# Designing a minibinder against DrrA

The target was the daunorubicin/doxorubicin resistance ATP-binding protein DrrA, possibly one domain of it: MSPINKKNDTALALRSVTKSYDGQPVLSDLSLEFSAGTFYCLMAPSGNGKTTMFRLILGLEKPDSGVILFGTSAGDTGNNDIKASSGTVSKSDPCRIRGMRPLISAVFQENRLLEGYTAIENLRFALGKRYSSEALTAYLLRLLPEDALNKPVCEFSGGMKRRVAILRAILAPTDIILMDEPFTGLDADTRHLTIDLVKELCAGKLLIIATHAEDDAELLGAKIIHL

The starting design was an 89-residue minibinder: DMEEVLKKHGMSLKEFLEMLKKSVKDKDSSPIKKFFKKLSKEDKKEFIVGFRSFLISGQFPGSREEFESFASGEAAELLVKVYKEMDEQ

In silico complex, binder last:
């Protein structure tokens, strides 16, 4: 597989993006570019705007104005693609206008796990046959005690549920991963183990983490963007 | 993808979410079972792939309350059964 970690390829761009709720602006004329295969941490004092930006990138909401561009319109997520003119409807056409946003993994504040099912079953439901049961078990045991694997996730602490949600996102076959405060509430040892696994499995992917903690950016080796 | 399968069978995403919510409230998954029975094997696969896309993005197209209704009830069990059948094939 060709490396997708080539610096300077833009994978995702926001251009002049504005979003308000009930007349209260949350994002105002925001322009950002994110390079393929690069880790980023987004920091803001009040946390406003970070979650909204992720929801816009995922297509859960539309911006009031501006555009969000993927791949050839914003920069290629693979080494072989060309930014402009590759048979699209127009050179300026955003990838999103062509009808398909790429598949994007995400972790939000709500873990949205199937609570009556085990961690392995939750991963299996989301990932299908991509991984053997032995592989999923091995990944889970890096983050969870062995006795947790026999329990439905409704019996998990919030931190344990978060680690399952993180695994679901980073094991998915995606090149763009968004995480909204994924390490909040984890103790130091668990946080370090989780970050190490994220670095391992997200190598070569665009990872964007919203966080209040500068330590997260340092441990990840991530570029910091202040909003 | 999931929304396109729904449209092909005369259903909006909003209508599907209401059917899920009612199934949990009424403790009756019969309408969901009837919907999935109408799907071809290819449409079932496309629907499941689309729903998996929501799962890996940590999202659900409805409200938090609608997700909790889905996740706690027979609707989730039916979709889990459909997932297992597709994976075993």
């Amino acid at each position: 597989m060709s490396p997708i970690n080539k610096k300077n390829d833009t994978a995702l761009a926001l251009r002049s993006v504005t979003k308000s709720y009930d007349g209260q602006p949350v994002l105002s004329d925001l322009s950002l570019e994110f390079s393929a295969g690069t880790f980023y941490c987004l920091m803001a004092p009040s946390g406003n705007g970070k979650t909204t930006m992720f929801r816009l990138i995922l297509g859960l909401e539309k911006p009031d104005s501006g555009v969000i561009l993927f791949g050839t319109s914003a920069g290629d997520t693979g080494n072989n693609d060309i930014k402009a003119s590759s048979g699209t409807v127009s050179k300026s056409d955003p990838c999103r206008i062509r009808g398909m946003r790429p598949l994007i993994s995400a972790v939000f504040q709500e873990n949205r796990l199937l609570e009556g099912y085990t961690a392995i079953e939750n991963l299996r439901f989301a990932l299908g046959k991509r991984y053997s049961s032995e592989a999923l078990t091995a990944y889970l045991l890096r983050l969870l005690p062995e006795d947790a694997l026999n329990k439905p996730v409704c019996e998990f602490s919030g931190g344990m549920k978060r680690r399952v949600a993180i695994l679901r996102a980073i094991l998915a076959p995606t090149d763009i991963i968004l995480m909204d405060e994924p390490f909040t509430g984890l103790d130091a040892d668990t946080r370090h183990l989780t970050i190490d696994l994220v670095k391992e499995l997200c190598a070569g992917k665009l990872l964007i983490i919203a966080t209040h903690a500068e330590d997260d950016a340092e441990l990840l080796g991530a570029k910091i963007i202040h909003l | 993808d999931m929304e396109e399968v729904l449209k092909k069978h005369g259903m909006s995403l909003k209508e599907f979410l209401e059917m899920l919510k009612k199934s949990v409230k009424d403790k009756d998954s019969s309408p969901i079972k009837k919907f999935f029975k109408k799907l071809s094997k290819e449409d079932k696969k496309e629907f499941i792939v689309g729903f998996r896309s929501f799962l890996i993005s940590g999202q659900f197209p409805g409200s938090r309350e609608e997700f909790e209704s889905f996740a706690s009830g027979e609707a989730a069990e039916l979709l889990v059964k459909v997932y297992k059948e597709m994976d075993e094939q």

The target site combined nonpolar and aromatic residues (L114, Y117, F125, A126), a strand (S105, A106) and charged side chains (R55, R112). The binder faced it mainly with helices 4, 5 and 6. Every structure and binding effect described here was computed, not measured. Each round mutated the incumbent, the best design so far, and only improvements were kept.

## Round 1

The mutations were R to N at position 52 and D to Y at position 87. In helix 4, R52 had hydrogen-bonded to the target's F125 backbone and touched A126; in helix 6, D87 had contacted target K129. The variant showed poorer predicted binding. No reliable pose emerged, leaving the cause unresolved.

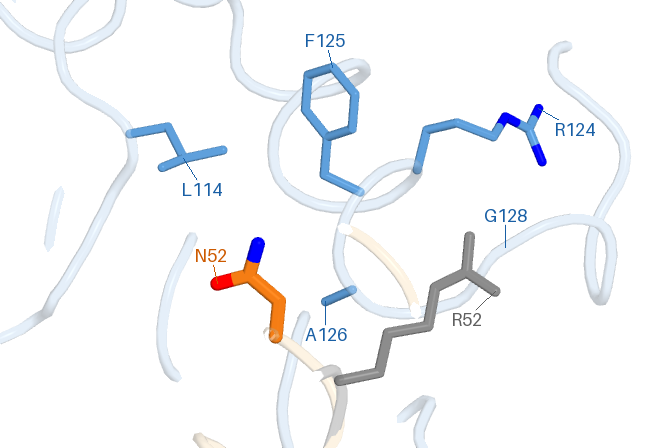
Position 52, R (gray) to N (orange), with target residues including F125 and A126 in blue. Dashes in these pictures mark polar contacts in a single prediction; the text follows the consensus of the predictions, so the two can differ.

## Round 2

G to Q at position 58 accompanied V to A at position 80. Loop residue G58 had grazed target F108 and R112, while V80 in helix 6 lay against target Y117 and F125. The pair likely left complex formation unaffected. Q58 settled against F108 and R112 while A80 lost Y117, possibly an even trade.

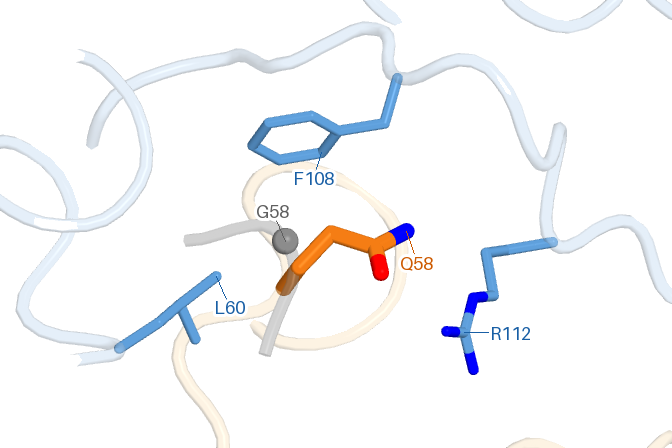
G to Q at position 58 near target F108 and R112, with the old binder overlaid on the new pose.

## Round 3

Next came R to Y at position 52 and F to I at position 67. R52 had bonded to target F125, and F67 in helix 5 had rested on target R112. Predicted binding fell sharply against the incumbent. The variant could not be placed confidently, so neither mutation could be singled out.

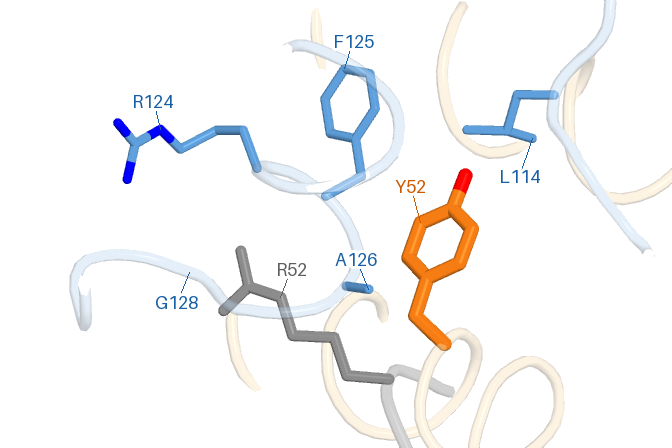
R to Y at position 52, beside target F125 and A126.

## Round 4

S to E at position 69 joined V to A at position 80. S69 in helix 5 had no stable contact; V80 touched target Y117 and F125. My read of the prediction: probably a gain in affinity, and both mutations entered the incumbent. E69 found no partner and A80 kept both, while binder F51 and L55 gained contact with target L114. Subtle repacking may have helped, but neither mutation was tested alone.

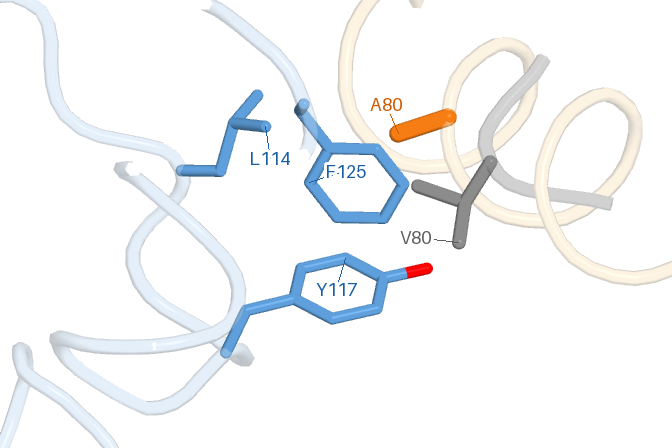
V to A at position 80, with target L114, Y117 and F125.

## Round 5

This round combined L to V at position 55, E to D at position 77 and K to N at position 84. L55 in helix 4 had touched target L114, F125 and A126. In helix 6, E77 had hydrogen-bonded to the target's E115 and G116 backbone, and K84 had paired with target E121. The variant showed much poorer predicted binding. In a different pose, V55 lost L114, and D77 and N84 disengaged. The shorter side chains plausibly lacked reach.

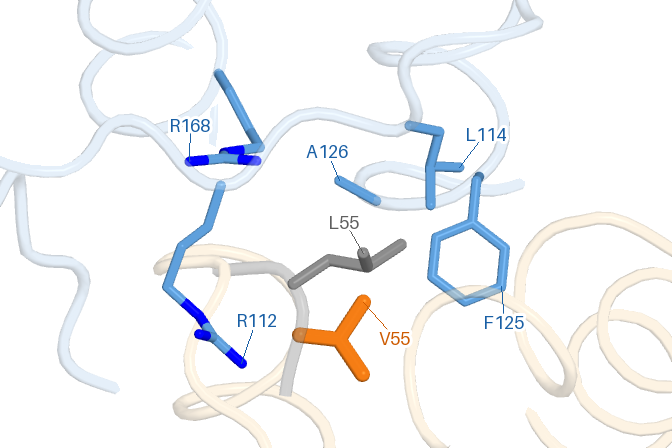
L to V at position 55, with target L114, F125 and A126.

## Round 6

A to V at position 76 came with E to R at position 77. A76 had brushed target L114, while E77 held the adjoining target backbone. The pair likely disfavored complex formation. The pose shifted: V76 gained nonpolar contacts, but R77 retained only target Y117. Arginine's side chain cannot accept hydrogen bonds as glutamate's does, which probably mattered.

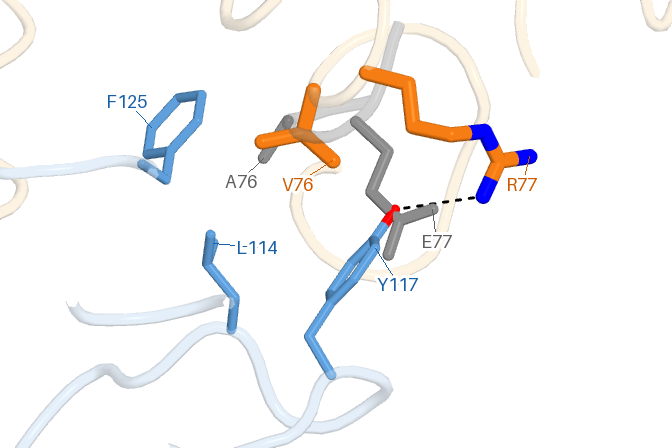
A to V at position 76 and E to R at position 77 near target Y117, with the old binder overlaid on the new pose.

## Round 7

The mutations were L to I at position 55 and D to W at position 87. L55 had nestled against target L114, F125 and A126; D87 only skimmed target K129. Predicted binding dropped far below the incumbent's. No dependable pose formed, though isoleucine's branching near the backbone may have suited this helical position poorly.

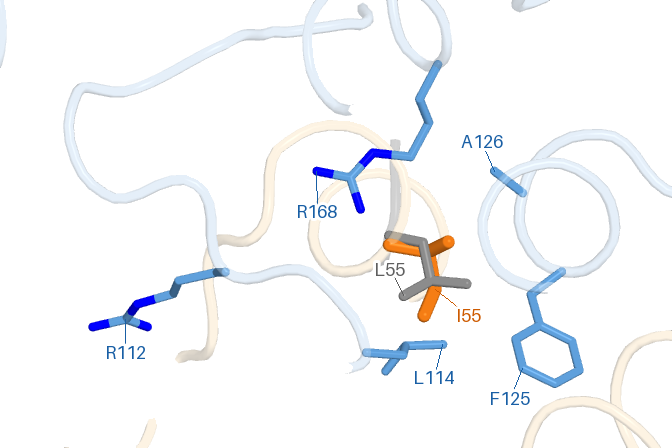
L to I at position 55, with target L114, F125 and R168.

## Round 8

L to S at position 55 accompanied R to M at position 64. L55 had occupied the nonpolar patch, and R64 in helix 5 had paired with target E61 near target R55. I read the prediction as a probable large loss in affinity. The pose shifted, and M64 met target R55 and L60. Binder S55 kept the backbone bond to target R168 but lost L114, suggesting that nonpolar bulk mattered.

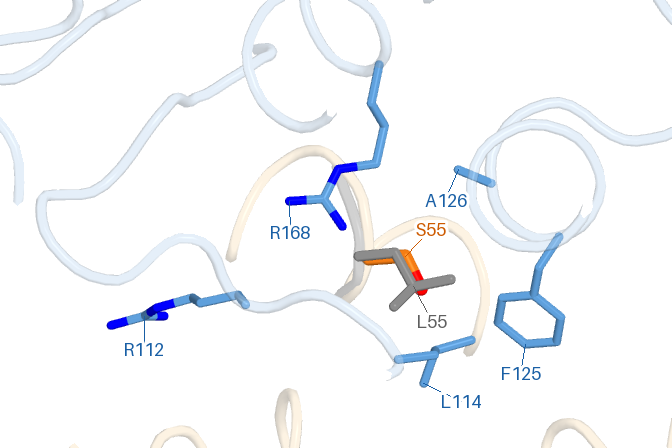
L to S at position 55, with target L114 and R168.

## Round 9

I to M at position 56 joined E to K at position 77. I56 had touched target L103, S105, A126 and A172, bonding backbone to backbone with A106; E77 held the target's E115 loop. The variant showed far poorer predicted binding. Without a trustworthy pose, charge reversal at 77 was only a suspect.

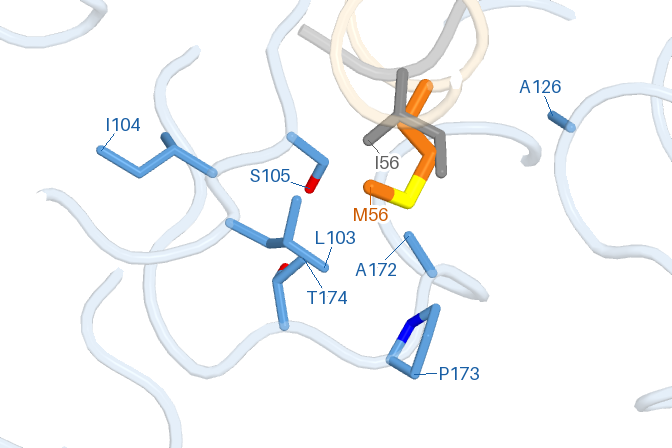
I to M at position 56, with target L103, S105 and A172.

## Round 10

Next were Q to P at position 59 and R to E at position 64. Loop residue Q59 had hydrogen-bonded to the target's L58 backbone; R64 paired with target E61. The mutations likely disfavored complex formation. P59 merely grazed target L60, and E64 had no stable partner. Proline's inability to donate a hydrogen bond may have contributed.

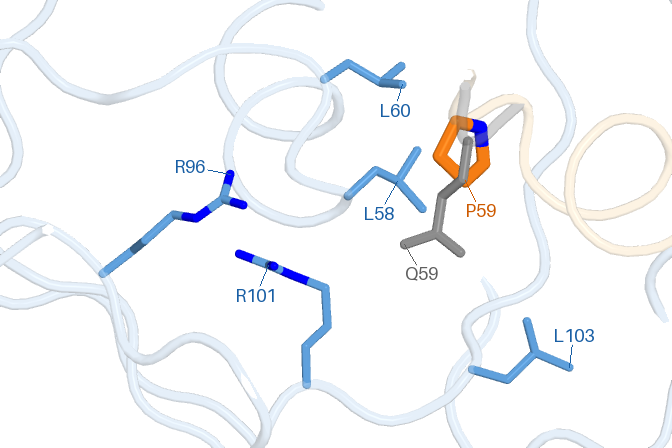
Q to P at position 59, near target L58 and L60.

## Round 11

R to E at position 52 came with A to G at position 76. R52 had bonded to target F125, and A76 lightly touched target L114. Predicted binding was down steeply against the incumbent. No pose was convincing. Glutamate could not replace arginine as a hydrogen-bond donor, and glycine may have loosened helix 6.

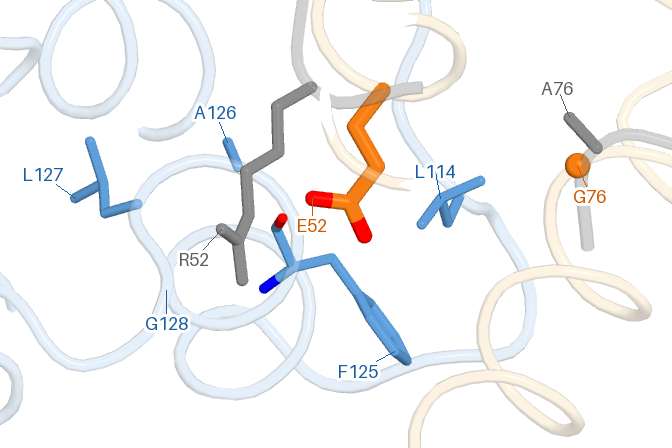
R to E at position 52 and A to G at position 76 near target F125 and L114, overlaid on the earlier pose.

## Round 12

This round tried L to I at position 55, S to A at position 57 and K to R at position 81. L55 had filled the nonpolar patch, S57 skimmed target I104 and A106, and K81's backbone bonded to target Y117. My read: probably a large loss in predicted affinity. Placement was uncertain, as in round 7, casting suspicion on the shared isoleucine.

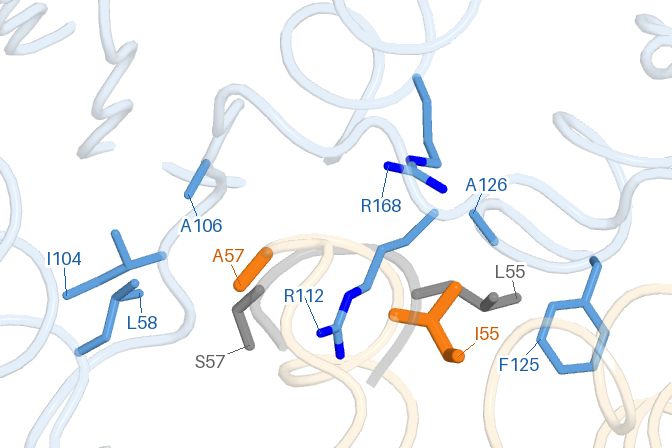
L to I at position 55 and S to A at position 57, with target A106 and F125.

## Round 13

The mutations were S to G at position 57, R to E at position 64 and Y to V at position 83. S57 had made only glancing contacts, R64 sat near target E61 and the like-charged R55, and Y83 had no stable partner. The variant showed better predicted binding and became the incumbent. E64 formed a salt bridge with target R55, despite nearby E61; G57 and V83 made little or no contact. Turning repulsion into attraction plausibly helped, but E64 had formed no such bridge in round 10, so context seemed important.

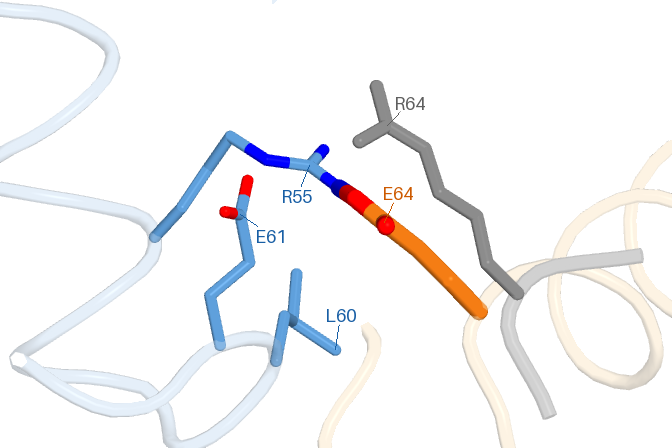
R to E at position 64, with target R55, L60 and E61.

## Round 14

E to S at position 68 joined E to R at position 77 and E to N at position 88. E68 had brushed target R55, E77 held the target's E115 loop, and E88 was free. The trio likely disfavored complex formation strongly. S68 and N88 had no stable contacts, and R77 again kept only target Y117, pointing to the lost backbone bonds.

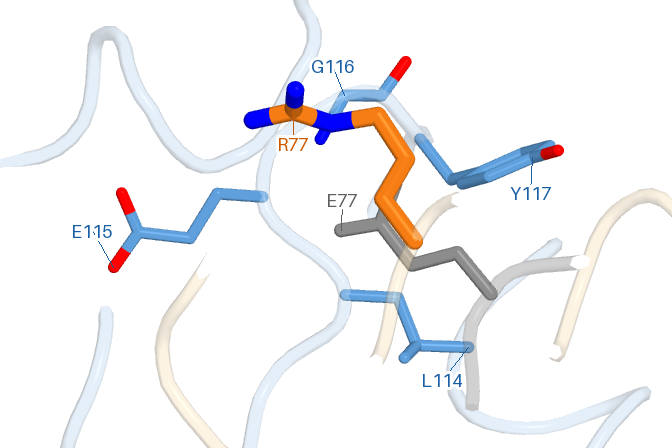
E to R at position 77, beside target E115, G116 and Y117.

## Round 15

Q to K at position 59 accompanied F to L at position 60. Q59 had hydrogen-bonded to the target's P102 and I104 backbone, and binder F60 grazed target L60. Predicted binding fell far below the incumbent's. K59 touched only target L60, and the new leucine made marginal contacts. Losing glutamine's hydrogen bonds was a plausible cause.

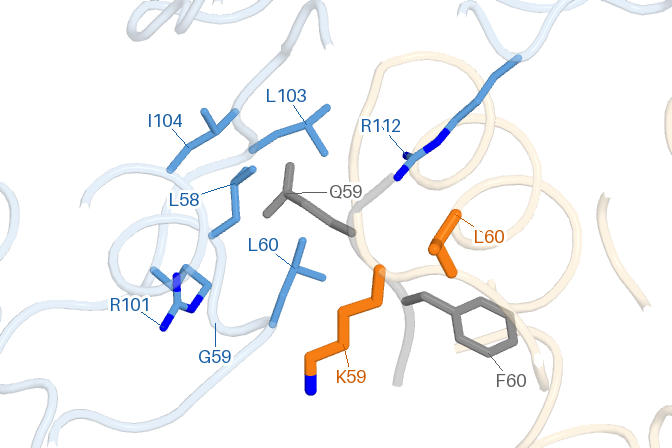
Q to K at position 59 and F to L at position 60, with target L60 and I104.

## Round 16

This round combined R to E at position 52, F to L at position 67 and A to S at position 80. R52 and A80 had contacted target F125; F67 lay against target L60 and R112. I read the prediction as probably a large loss in affinity. As in every variant replacing R52, no reliable pose emerged, although that residue was never changed alone.

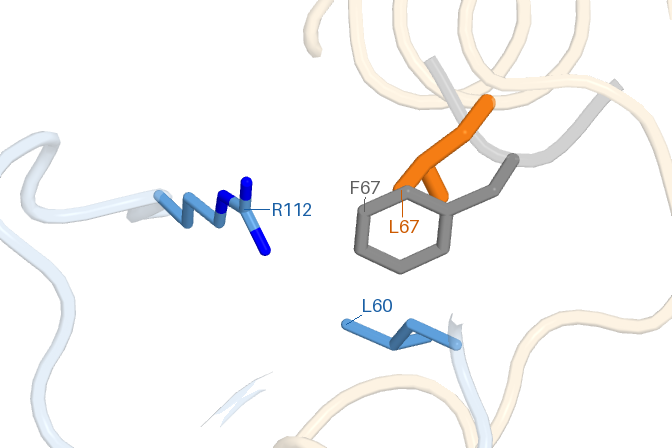
F to L at position 67 near target L60 and R112, overlaid on the earlier pose.

## Round 17

L to M at position 39 came with S to Y at position 72. Neither loop residue had touched the target consistently. The variant showed better predicted binding, and both mutations were kept. M39 found no partner, whereas Y72 lay against target R112. Aromatic rings pair well with arginine, making tyrosine the likelier, though unproven, contributor.

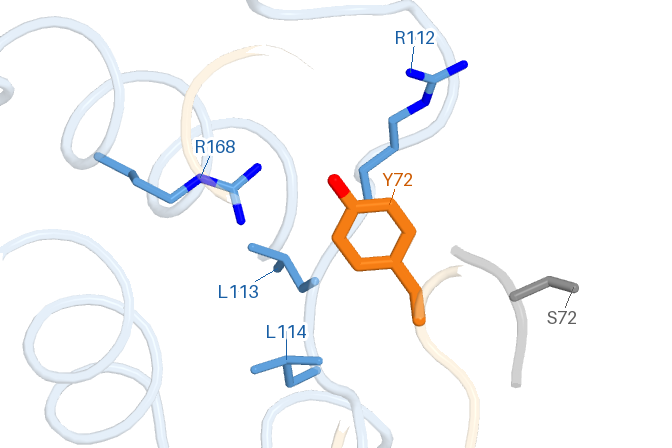
S to Y at position 72, with target R112 and L114.

## What the target wants from a binder

The round 17 design was the best overall, with far better predicted binding than the start. It carried M39, G57, E64, E69, Y72, A80 and V83.

Its sequence was: DMEEVLKKHGMSLKEFLEMLKKSVKDKDSSPIKKFFKKMSKEDKKEFIVGFRSFLIGGQFPGSEEEFEEFAYGEAAELLAKVVKEMDEQ

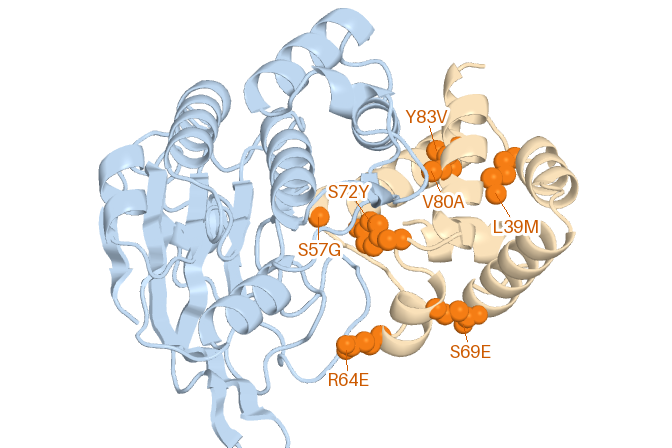
The final complex, with the target pale blue, the binder pale orange and side chains changed from the start as orange spheres.

The predictions favored keeping a core on binder helix 4: arginine at 52 to bond to the target's F125 backbone, leucine at 55 against target L114, F125 and A126, and isoleucine at 56 beside the target strand. On helix 6, they favored glutamate at 77 for the target's E115 and G116 backbone, with a small nonpolar residue at 80 and lysine at 84 against target F125. Around that core, they favored glutamine at 59, an acid at 64 facing target R55, and aromatic rings at 67 and 72 against target R112.

They disfavored variants that replaced R52, put valine, isoleucine or serine at 55, shortened E77 or reversed its charge, or put proline or lysine at 59. Because mutations always came in groups, each of these preferences remained an inference.